# Fitting a helical minibinder to TonB

How can a pair of helices grip a surface that is part strand and part loop? On the TonB protein from Runella, the site mixes aromatic rings and a methionine with positively charged side chains and exposed backbone. A binder has to cover the greasy patches while offering the polar groups partners to replace the water they lose.

The target sequence is: MKLLQWKWCGIALCFFVSLSVVAQNNTSREPVFSFVEQPPSFKGGKDSLSLFLRKHFVNPEAAKSANVNCKVMVKFIVEPTGQLSDIELAWSAGHGCDEESLRVVKLFPPWEPGRQSGKAVRVRVHLTLNYPFQ

The starting 68-residue minibinder is: SLKTLIESVIFETLLTSEVIKDNIKELEKVRKEGKDKEKEKEIIKQIFKAIKIFKIHLKILYYALRNA

Backbone model:
């Protein structure tokens, strides 16, 4: 009875190690595309993306005080799973808009992945965020 | 308006320059990680596509500015 339980514990340890190696390899091995037959998209399309941005964006105090419009570009990879990785600022607007834009992008639900020859692939997206804060 | 079109084309030109820059970084990464010539060929194709688009945007911008 006790020897059987000990064997099951050993098997569980082997599974955890295997999962870690697979996750690491997926992250570093596959190329990132910019142009694919089917581009990635926000689920529900542009209208749903616009609604999401409008719902979650909080106009920064520095931008309000300066009375400026913010135009920020964020870039990220849409993984084959639809999850986002490597979320980075591509163009800065300052006035707190950069940090707020990164925060909102990190809240995105999974995207529809890009596809090449019917296969989901890693695709980098450059997303422009225009804030009409006049 | 013509001003709005020019500003839009300027932005698309700059966006395409970011795409070229990102693909050059990806090429450097793939060359560092190993001698995977198929991955290298794919990224080089992506760079040429981006350069072609960049050239088209510059041409559109040139003609838009001449008509301003």
């Amino acid at each position: 009875m006790k020897l059987l339980q000990w064997k099951w514990c050993g098997i569980a340890l082997c599974f955890f190690v295997s999962l870690s190696v697979v996750a690491q390899n997926n992250t570093s091995r596959e190329p990132v595309f910019s142009f694919v037959e089917q581009p990635p998209s926000f689920k529900g399309g542009k209208d749903s993306l616009s609604l999401f941005l409008r719902k979650h964006f909080v106009n920064p105090e520095a931008a309000k005080s300066a009375n400026v419009n913010c135009k920020v570009m964020v870039k990220f990879i849409v993984e084959p799973t639809g999850q986002l990785s490597d979320i980075e600022l591509a163009w800065s607007a300052g006035h707190g808009c950069d940090e707020e834009s990164l925060r909102v992008v990190k809240l995105f639900p999974p995207w529809e992945p890009g596809r090449q020859s019917g296969k989901a692939v890693r695709v980098r997206v450059h997303l422009t965020l225009n804030y009409p804060f006049q | 308006s013509l001003k709005t079109l020019i500003e839009s084309v300027i932005f698309e030109t700059l966006l395409t320059s970011e795409v070229i820059k990102d693909n050059i970084k990806e090429l450097e990464k793939v060359r560092k990680e190993g001698k995977d010539k198929e991955k290298e060929k794919e990224i080089i194709k992506q760079i040429f596509k981006a350069i072609k688009i960049f050239k088209i945007h510059l041409k559109i911008l040139y003609y838009a500015l001449r008509n301003a």

All structures and binding effects here come from computation, with none measured in an experiment. Each round makes one or more swaps in the reference, the best design so far, and compares the result with it.

## 1. E42L

Problem: What happens when E42L replaces an acid with a hydrophobic side chain in the binder's second helix?

Solution: Predicted affinity increases, and the swap joins the reference. Both glutamate and leucine rest against the target's F33. Leucine probably suits that ring better because it brings no charge to a nonpolar contact.

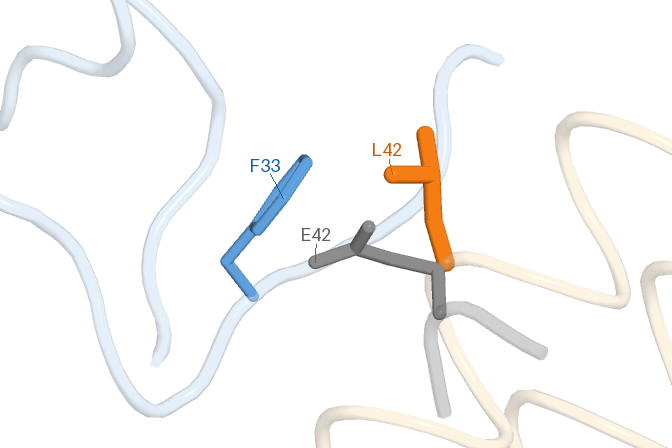
E42L beside target F33, with the old side chain gray, the new one orange and target residues blue. The close-ups each come from a single predicted structure, whose polar contacts are dashed; the text goes by what most predictions agree on, which may be fewer bonds.

## 2. A50L

Problem: Does A50L, a larger hydrophobic residue further along the second helix, help or hurt?

Solution: The variant is predicted to bind far more weakly, so alanine stays. A50 lies against the target's F35, whereas the leucine version has no reliable docked position. The likely reason is that a space that fits a methyl group cannot hold a branched chain.

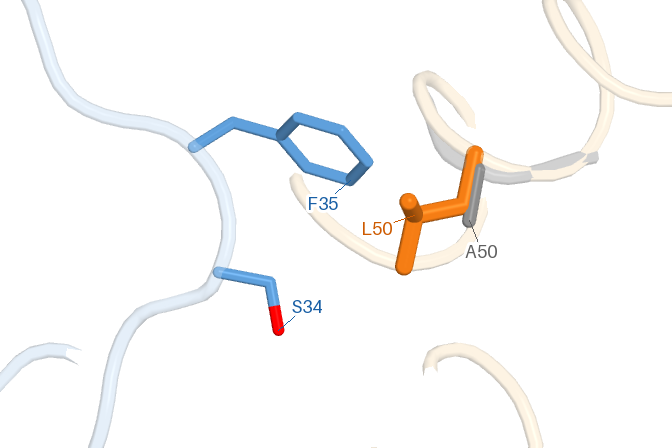
A50L laid onto the earlier pose, near target S34 and F35.

## 3. K29R

Problem: K29R keeps a positive charge in the binder's first helix but changes its shape. Does that matter?

Solution: The modelled interaction gets stronger, and R29 is carried forward. The lysine had no lasting contact, while arginine donates a hydrogen bond to the backbone of target E30. Its broad guanidinium group is a versatile donor, and this bond seems to outweigh the nearby like charge of target R122.

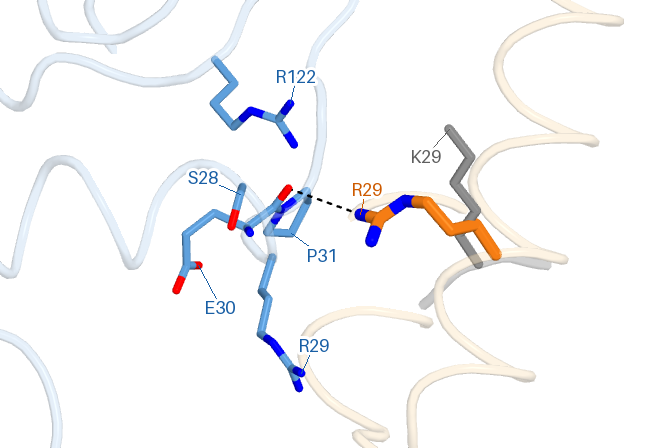
K29R with target S28, R29, E30, P31 and R122.

## 4. F11M

Problem: What follows when F11M trades a ring for a flexible chain in the first helix?

Solution: Predicted affinity is essentially unchanged, and the reference keeps F11. Phenylalanine touches target K71, M73, W91 and T128, while methionine retains only K71 and W91. Hydrophobic cover of those residues may be enough.

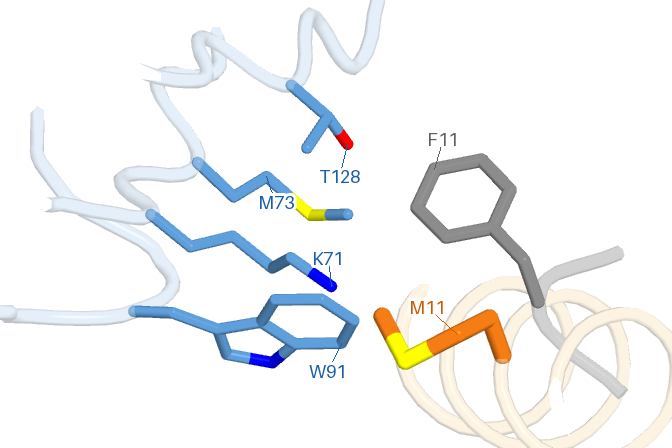
F11M with target K71, M73, W91 and T128.

## 5. E18S

Problem: How does the design respond to E18S, a shorter, uncharged residue in the first helix?

Solution: Predicted affinity decreases, so the swap is dropped. E18 both leans on the target's W91 and hydrogen-bonds to it. Serine instead touches and bonds to target H126, and the binder's D22 loses its own bond to that histidine. The short side chain appears to abandon the tryptophan only to take over a neighbor's partner.

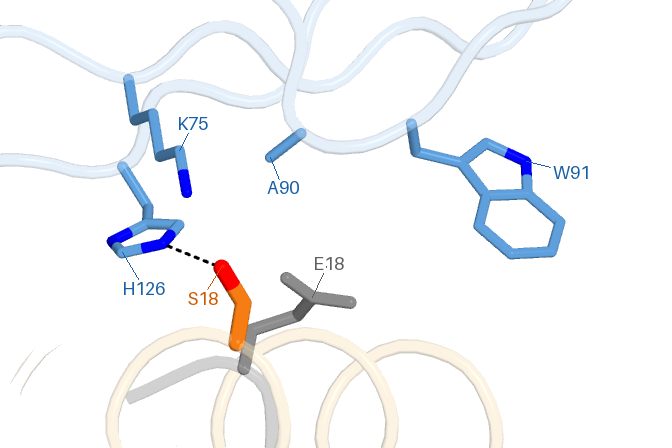
E18S with target K75, A90, W91 and H126.

## 6. F11M, Q46N and K49M

Problem: What if F11M comes together with Q46N and K49M in the second helix?

Solution: The modelled interaction gets much weaker, and none of the swaps is kept. N46 preserves glutamine's hydrogen bonds to the backbone of target S34 and F35 but no longer touches F33. M49 lies on F35 as lysine did, and M11 again gives up M73 and T128. The binder's E18 also loses its bond to W91, and new contacts with target E30 and P31 do not make up the difference.

F11M alone was neutral, which casts suspicion on the other swaps without separating them.

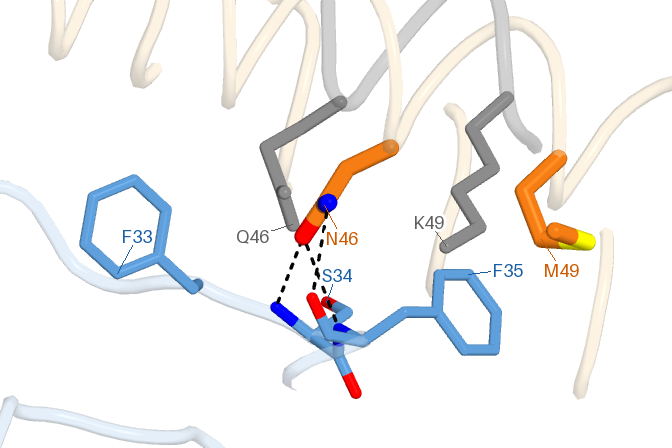
Q46N and K49M with target F33, S34 and F35.

## 7. E18N, D22Y and I53Y

Problem: What comes of E18N and D22Y in the first helix, combined with I53Y in the second?

Solution: Predicted affinity falls sharply and the reference stands. The variant has no dependable pose, so only the old contacts offer clues. E18 bonds to target W91, and I53 touches F35. D22 forms a salt bridge with target K75, bonds to H126 and lies against R124. Removing acids beside this basic patch while adding bulky rings is plausibly costly, but no single swap can be blamed.

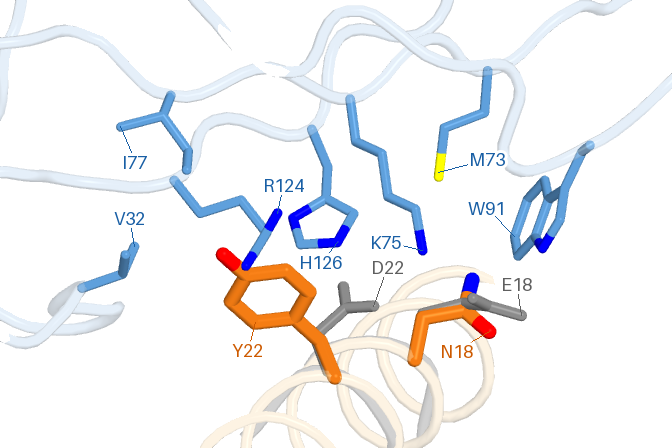
D22Y and E18N laid onto the earlier pose, near target K75, W91, R124 and H126.

## 8. L15I, V19L and E26K

Problem: How does the first helix take two hydrophobic exchanges, L15I and V19L, plus the charge reversal E26K?

Solution: This design is expected to bind much more weakly and is set aside. It settles into no clear position on the target. In the reference, L15 touches target M73 and H126, V19 touches F35, and E26 hydrogen-bonds to the backbone of V32. Lysine cannot accept a hydrogen bond as glutamate does, though the reshaped hydrophobic residues could also contribute.

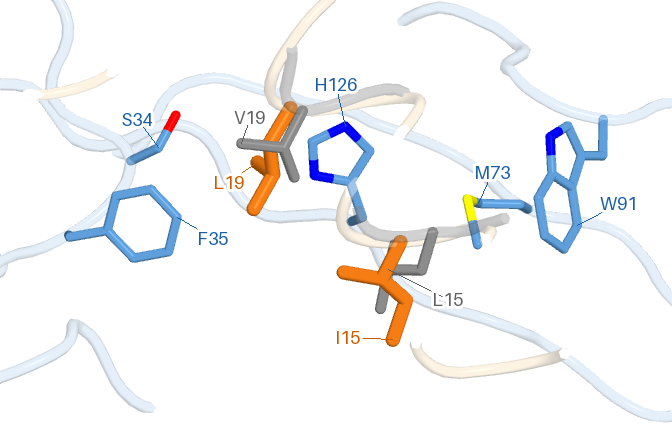
V19L and L15I laid onto the earlier pose, near target F35, M73, W91 and H126.

## 9. L15N

Problem: What does the small polar amide of L15N do on its own?

Solution: The modelled interaction weakens, so leucine remains. Asparagine still touches target M73 but no longer reaches H126. The binder's F11 loses contact with W91, and E18 exchanges its bond to W91 for a salt bridge with K75. Another salt bridge, from binder E33 to target R29, does not rescue the design. Position 15 seems to need more length or nonpolar surface.

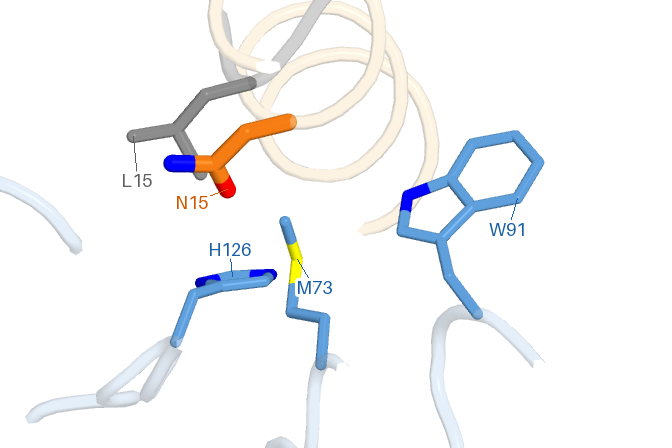
L15N with target M73, W91 and H126.

## 10. A50P

Problem: What is the effect of A50P, which puts a compact ring in the second helix?

Solution: Predicted affinity drops steeply, and proline is discarded. It touches target F35 just as alanine does, so that contact does not explain the loss. Proline lacks the backbone hydrogen a helix needs and may distort the binder. In keeping with a wider disturbance, the binder's E18 again trades its bond to W91 for one with K75.

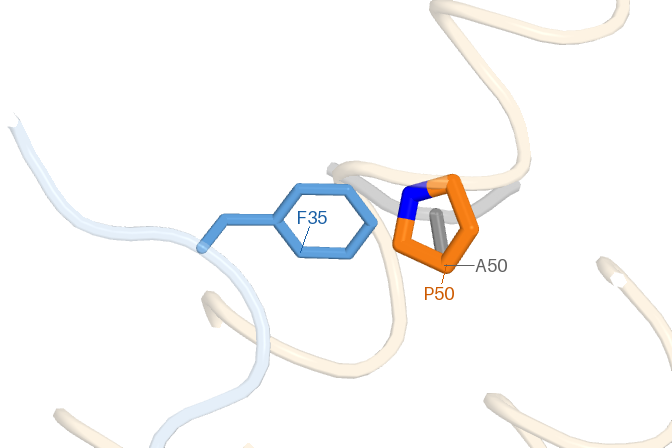
A50P beside target F35.

## 11. E26M, R29K and Q46W

Problem: How does the binder fare with E26M and Q46W, together with R29K, which restores the original lysine?

Solution: It is predicted to bind far more weakly, leaving the reference as it was. No trustworthy pose emerges. Each replaced residue was hydrogen-bonding to target backbone: E26 to V32, R29 to E30, and Q46 to S34 and F35. Round 3 suggests that the lysine costs something, but the shares of methionine and the bulky tryptophan are unknown.

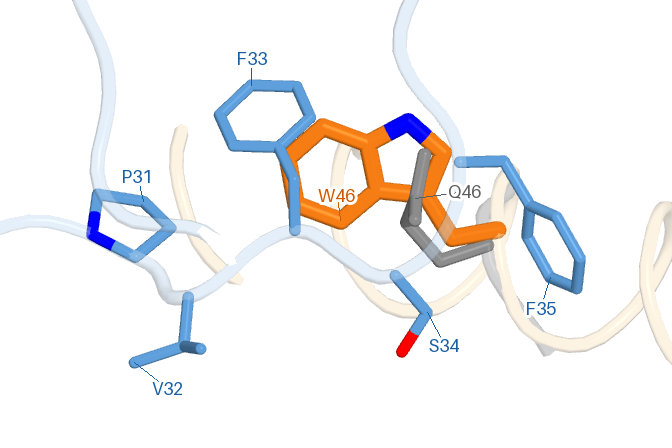
Q46W laid onto the earlier pose, beside target residues P31 through F35.

## 12. Q46A

Problem: What happens when Q46A alone trims the side chain to a methyl group?

Solution: The modelled interaction becomes much weaker, so Q46 stays. Alanine still touches target F35 but loses F33 and the backbone bonds to S34 and F35. The binder's A50 and I53 also come away from F35, and E18 switches its bond from W91 to K75. Glutamine probably holds this loop in place for its neighbors, using both its amide and its length, which would also fit round 6.

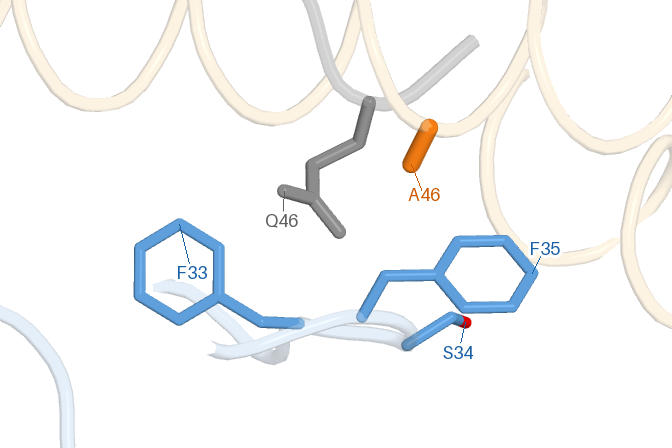
Q46A with target F33, S34 and F35.

## 13. I53F

Problem: Does an aromatic ring in the second helix, from I53F, change anything?

Solution: Predicted affinity holds about level, and isoleucine is retained. Either residue lies against target F35. This position evidently has room for a ring but gains no clear advantage from one.

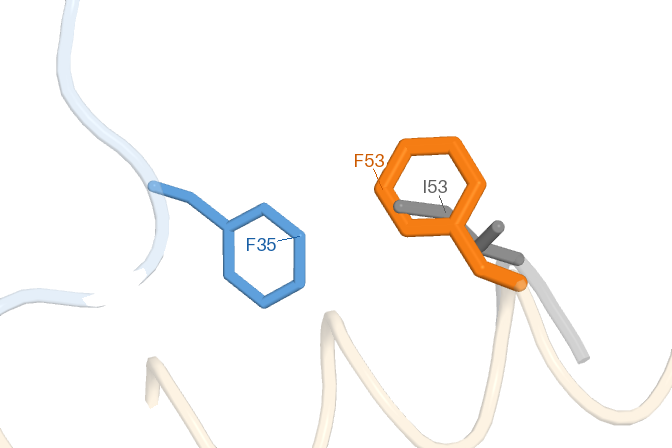
I53F beside target F35.

## 14. L15K, K35G and A50G

Problem: What results from L15K in the first helix, K35G in the binder's connecting loop and A50G in the second helix?

Solution: The design is predicted to bind more tightly, and all three swaps enter the reference. K15 keeps leucine's contacts with target M73 and H126 and adds a hydrogen bond to the H126 backbone. Lysine can do both because a long nonpolar stem carries its charged tip.

Binder position 35 has no stable target contact before or after, and G50 only grazes target F35. Elsewhere, the binder's V19 now reaches H126, and its R29 bonds to the backbone of target S28. K15 is a tempting explanation, but the gain belongs to the set.

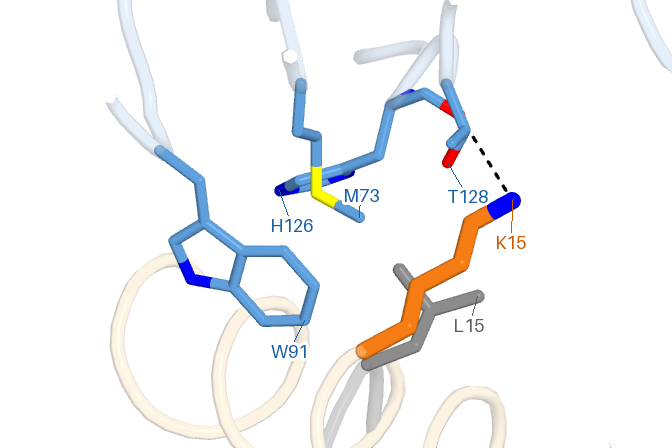
L15K with target M73, W91, H126 and T128.

## 15. F11M, E12K and I60L

Problem: How does F11M behave alongside E12K in the first helix and I60L in the second?

Solution: The modelled interaction is about as strong as before, so the swaps are not adopted. M11 again holds target K71 and W91 while releasing M73 and T128. Binder positions 12 and 60 make no persistent target contact with either residue, which may be why the result echoes round 4.

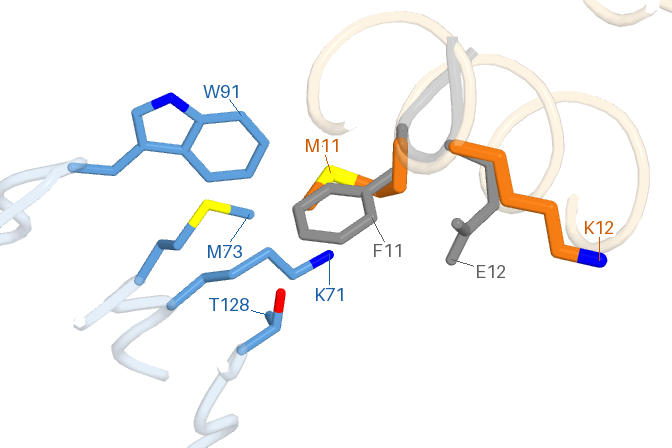
F11M and E12K with target K71, M73, W91 and T128.

## 16. E38K

Problem: What does reversing a charge early in the second helix, with E38K, achieve?

Solution: There is no real change in predicted affinity, and E38 stays. Neither side chain engages the target steadily. The bond from binder R29 to the target's S28 backbone disappears, suggesting that it matters little on its own.

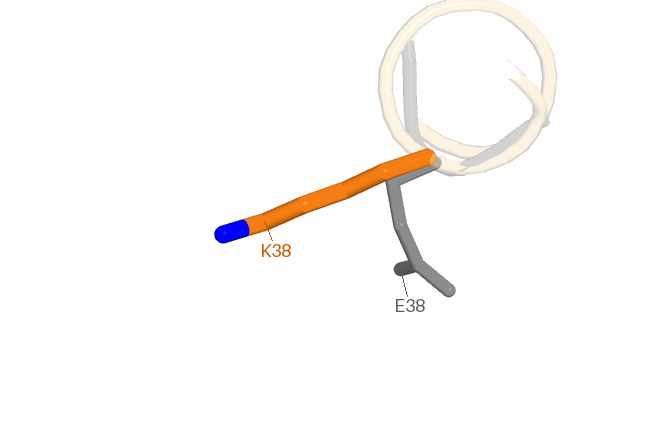
E38K, with no target residue close enough to be drawn.

## 17. E26R

Problem: And what of E26R, a charge reversal in the first helix?

Solution: Predicted affinity decreases greatly, and the swap is rejected. Arginine still touches target V32 but loses the hydrogen bond to its backbone, and the binder shifts. Its R29 loses the bonds to target S28 and E30, and D22 leaves R124, although L42 picks up contact with F33.

A hydrogen-bond acceptor seems to be needed here, and a positive charge may also be repelled by the target's arginines. That reading fits the lysine and methionine variants of rounds 8 and 11, though neither was tested alone.

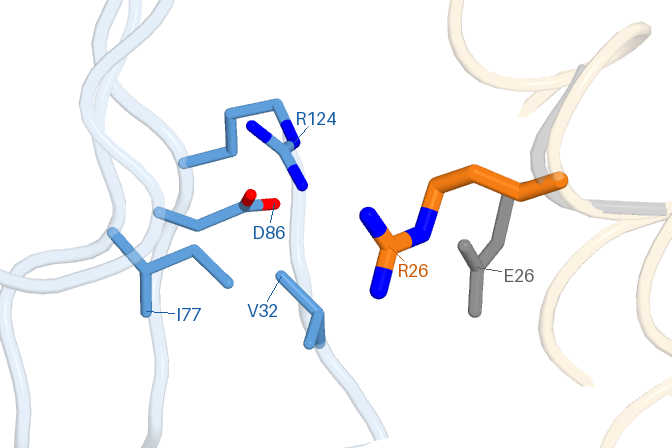
E26R with the old binder laid onto the new pose, near target V32, I77, D86 and R124.

## 18. I60L

Problem: What does I60L do without any accompanying swaps?

Solution: The modelled interaction stays much the same, and I60 remains. Neither isomer makes a lasting contact with the target, so little effect is to be expected.

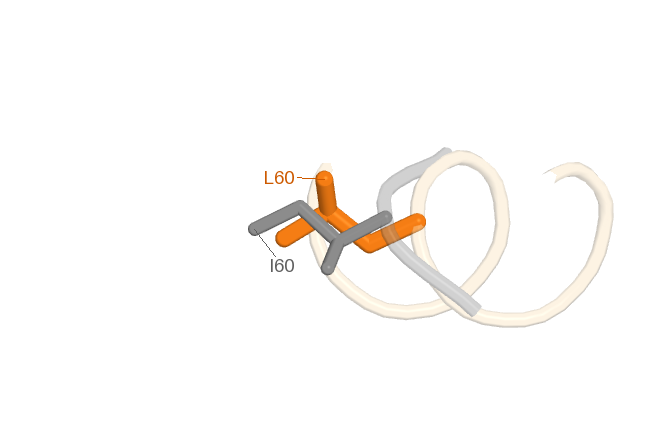
I60L, with no target residue near enough to be shown.

## The final design

The best design is the reference from round 14, carrying L15K, K29R, K35G, E42L and A50G. It is predicted to bind far more tightly than the starting design, and its interface is modelled with confidence.

Its sequence is: SLKTLIESVIFETLKTSEVIKDNIKELERVRKEGGDKEKEKLIIKQIFKGIKIFKIHLKILYYALRNA

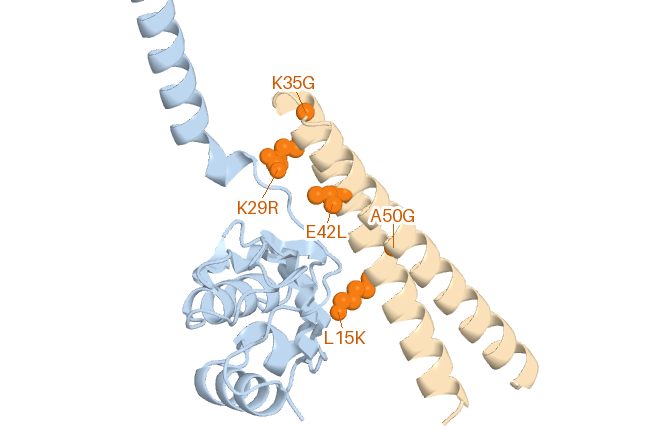
The final complex, with the target pale blue, the binder pale orange and side chains that differ from the start as orange spheres.

## What this target wants

Along the target's strands, the predictions favor hydrophobic cover of W91 from binder positions 11 and 14, with phenylalanine or methionine serving at 11. They favor a long side chain at 15 that spans M73 and H126, and acids at 18 and 22 to meet W91, K75 and H126. The bond from E18 to W91 is missing in several variants with lower predicted affinity, and a salt bridge to K75 does not appear to replace it.

Along the target's loop, they favor side chains that hydrogen-bond to backbone: glutamate at binder position 26, arginine at 29 and glutamine at 46. Binder V19, K49 and I53 surround target F35, while position 50 is best left as alanine or glycine. Leucine is preferred to glutamate at 42, although its contact with F33 is not a steady feature of the final model.

The predictions argue against shortening 15, 18 or 46, placing a positive charge at 26, and putting leucine or proline at 50. The swaps tried at 12, 38 and 60, which lack steady target contacts, make little difference.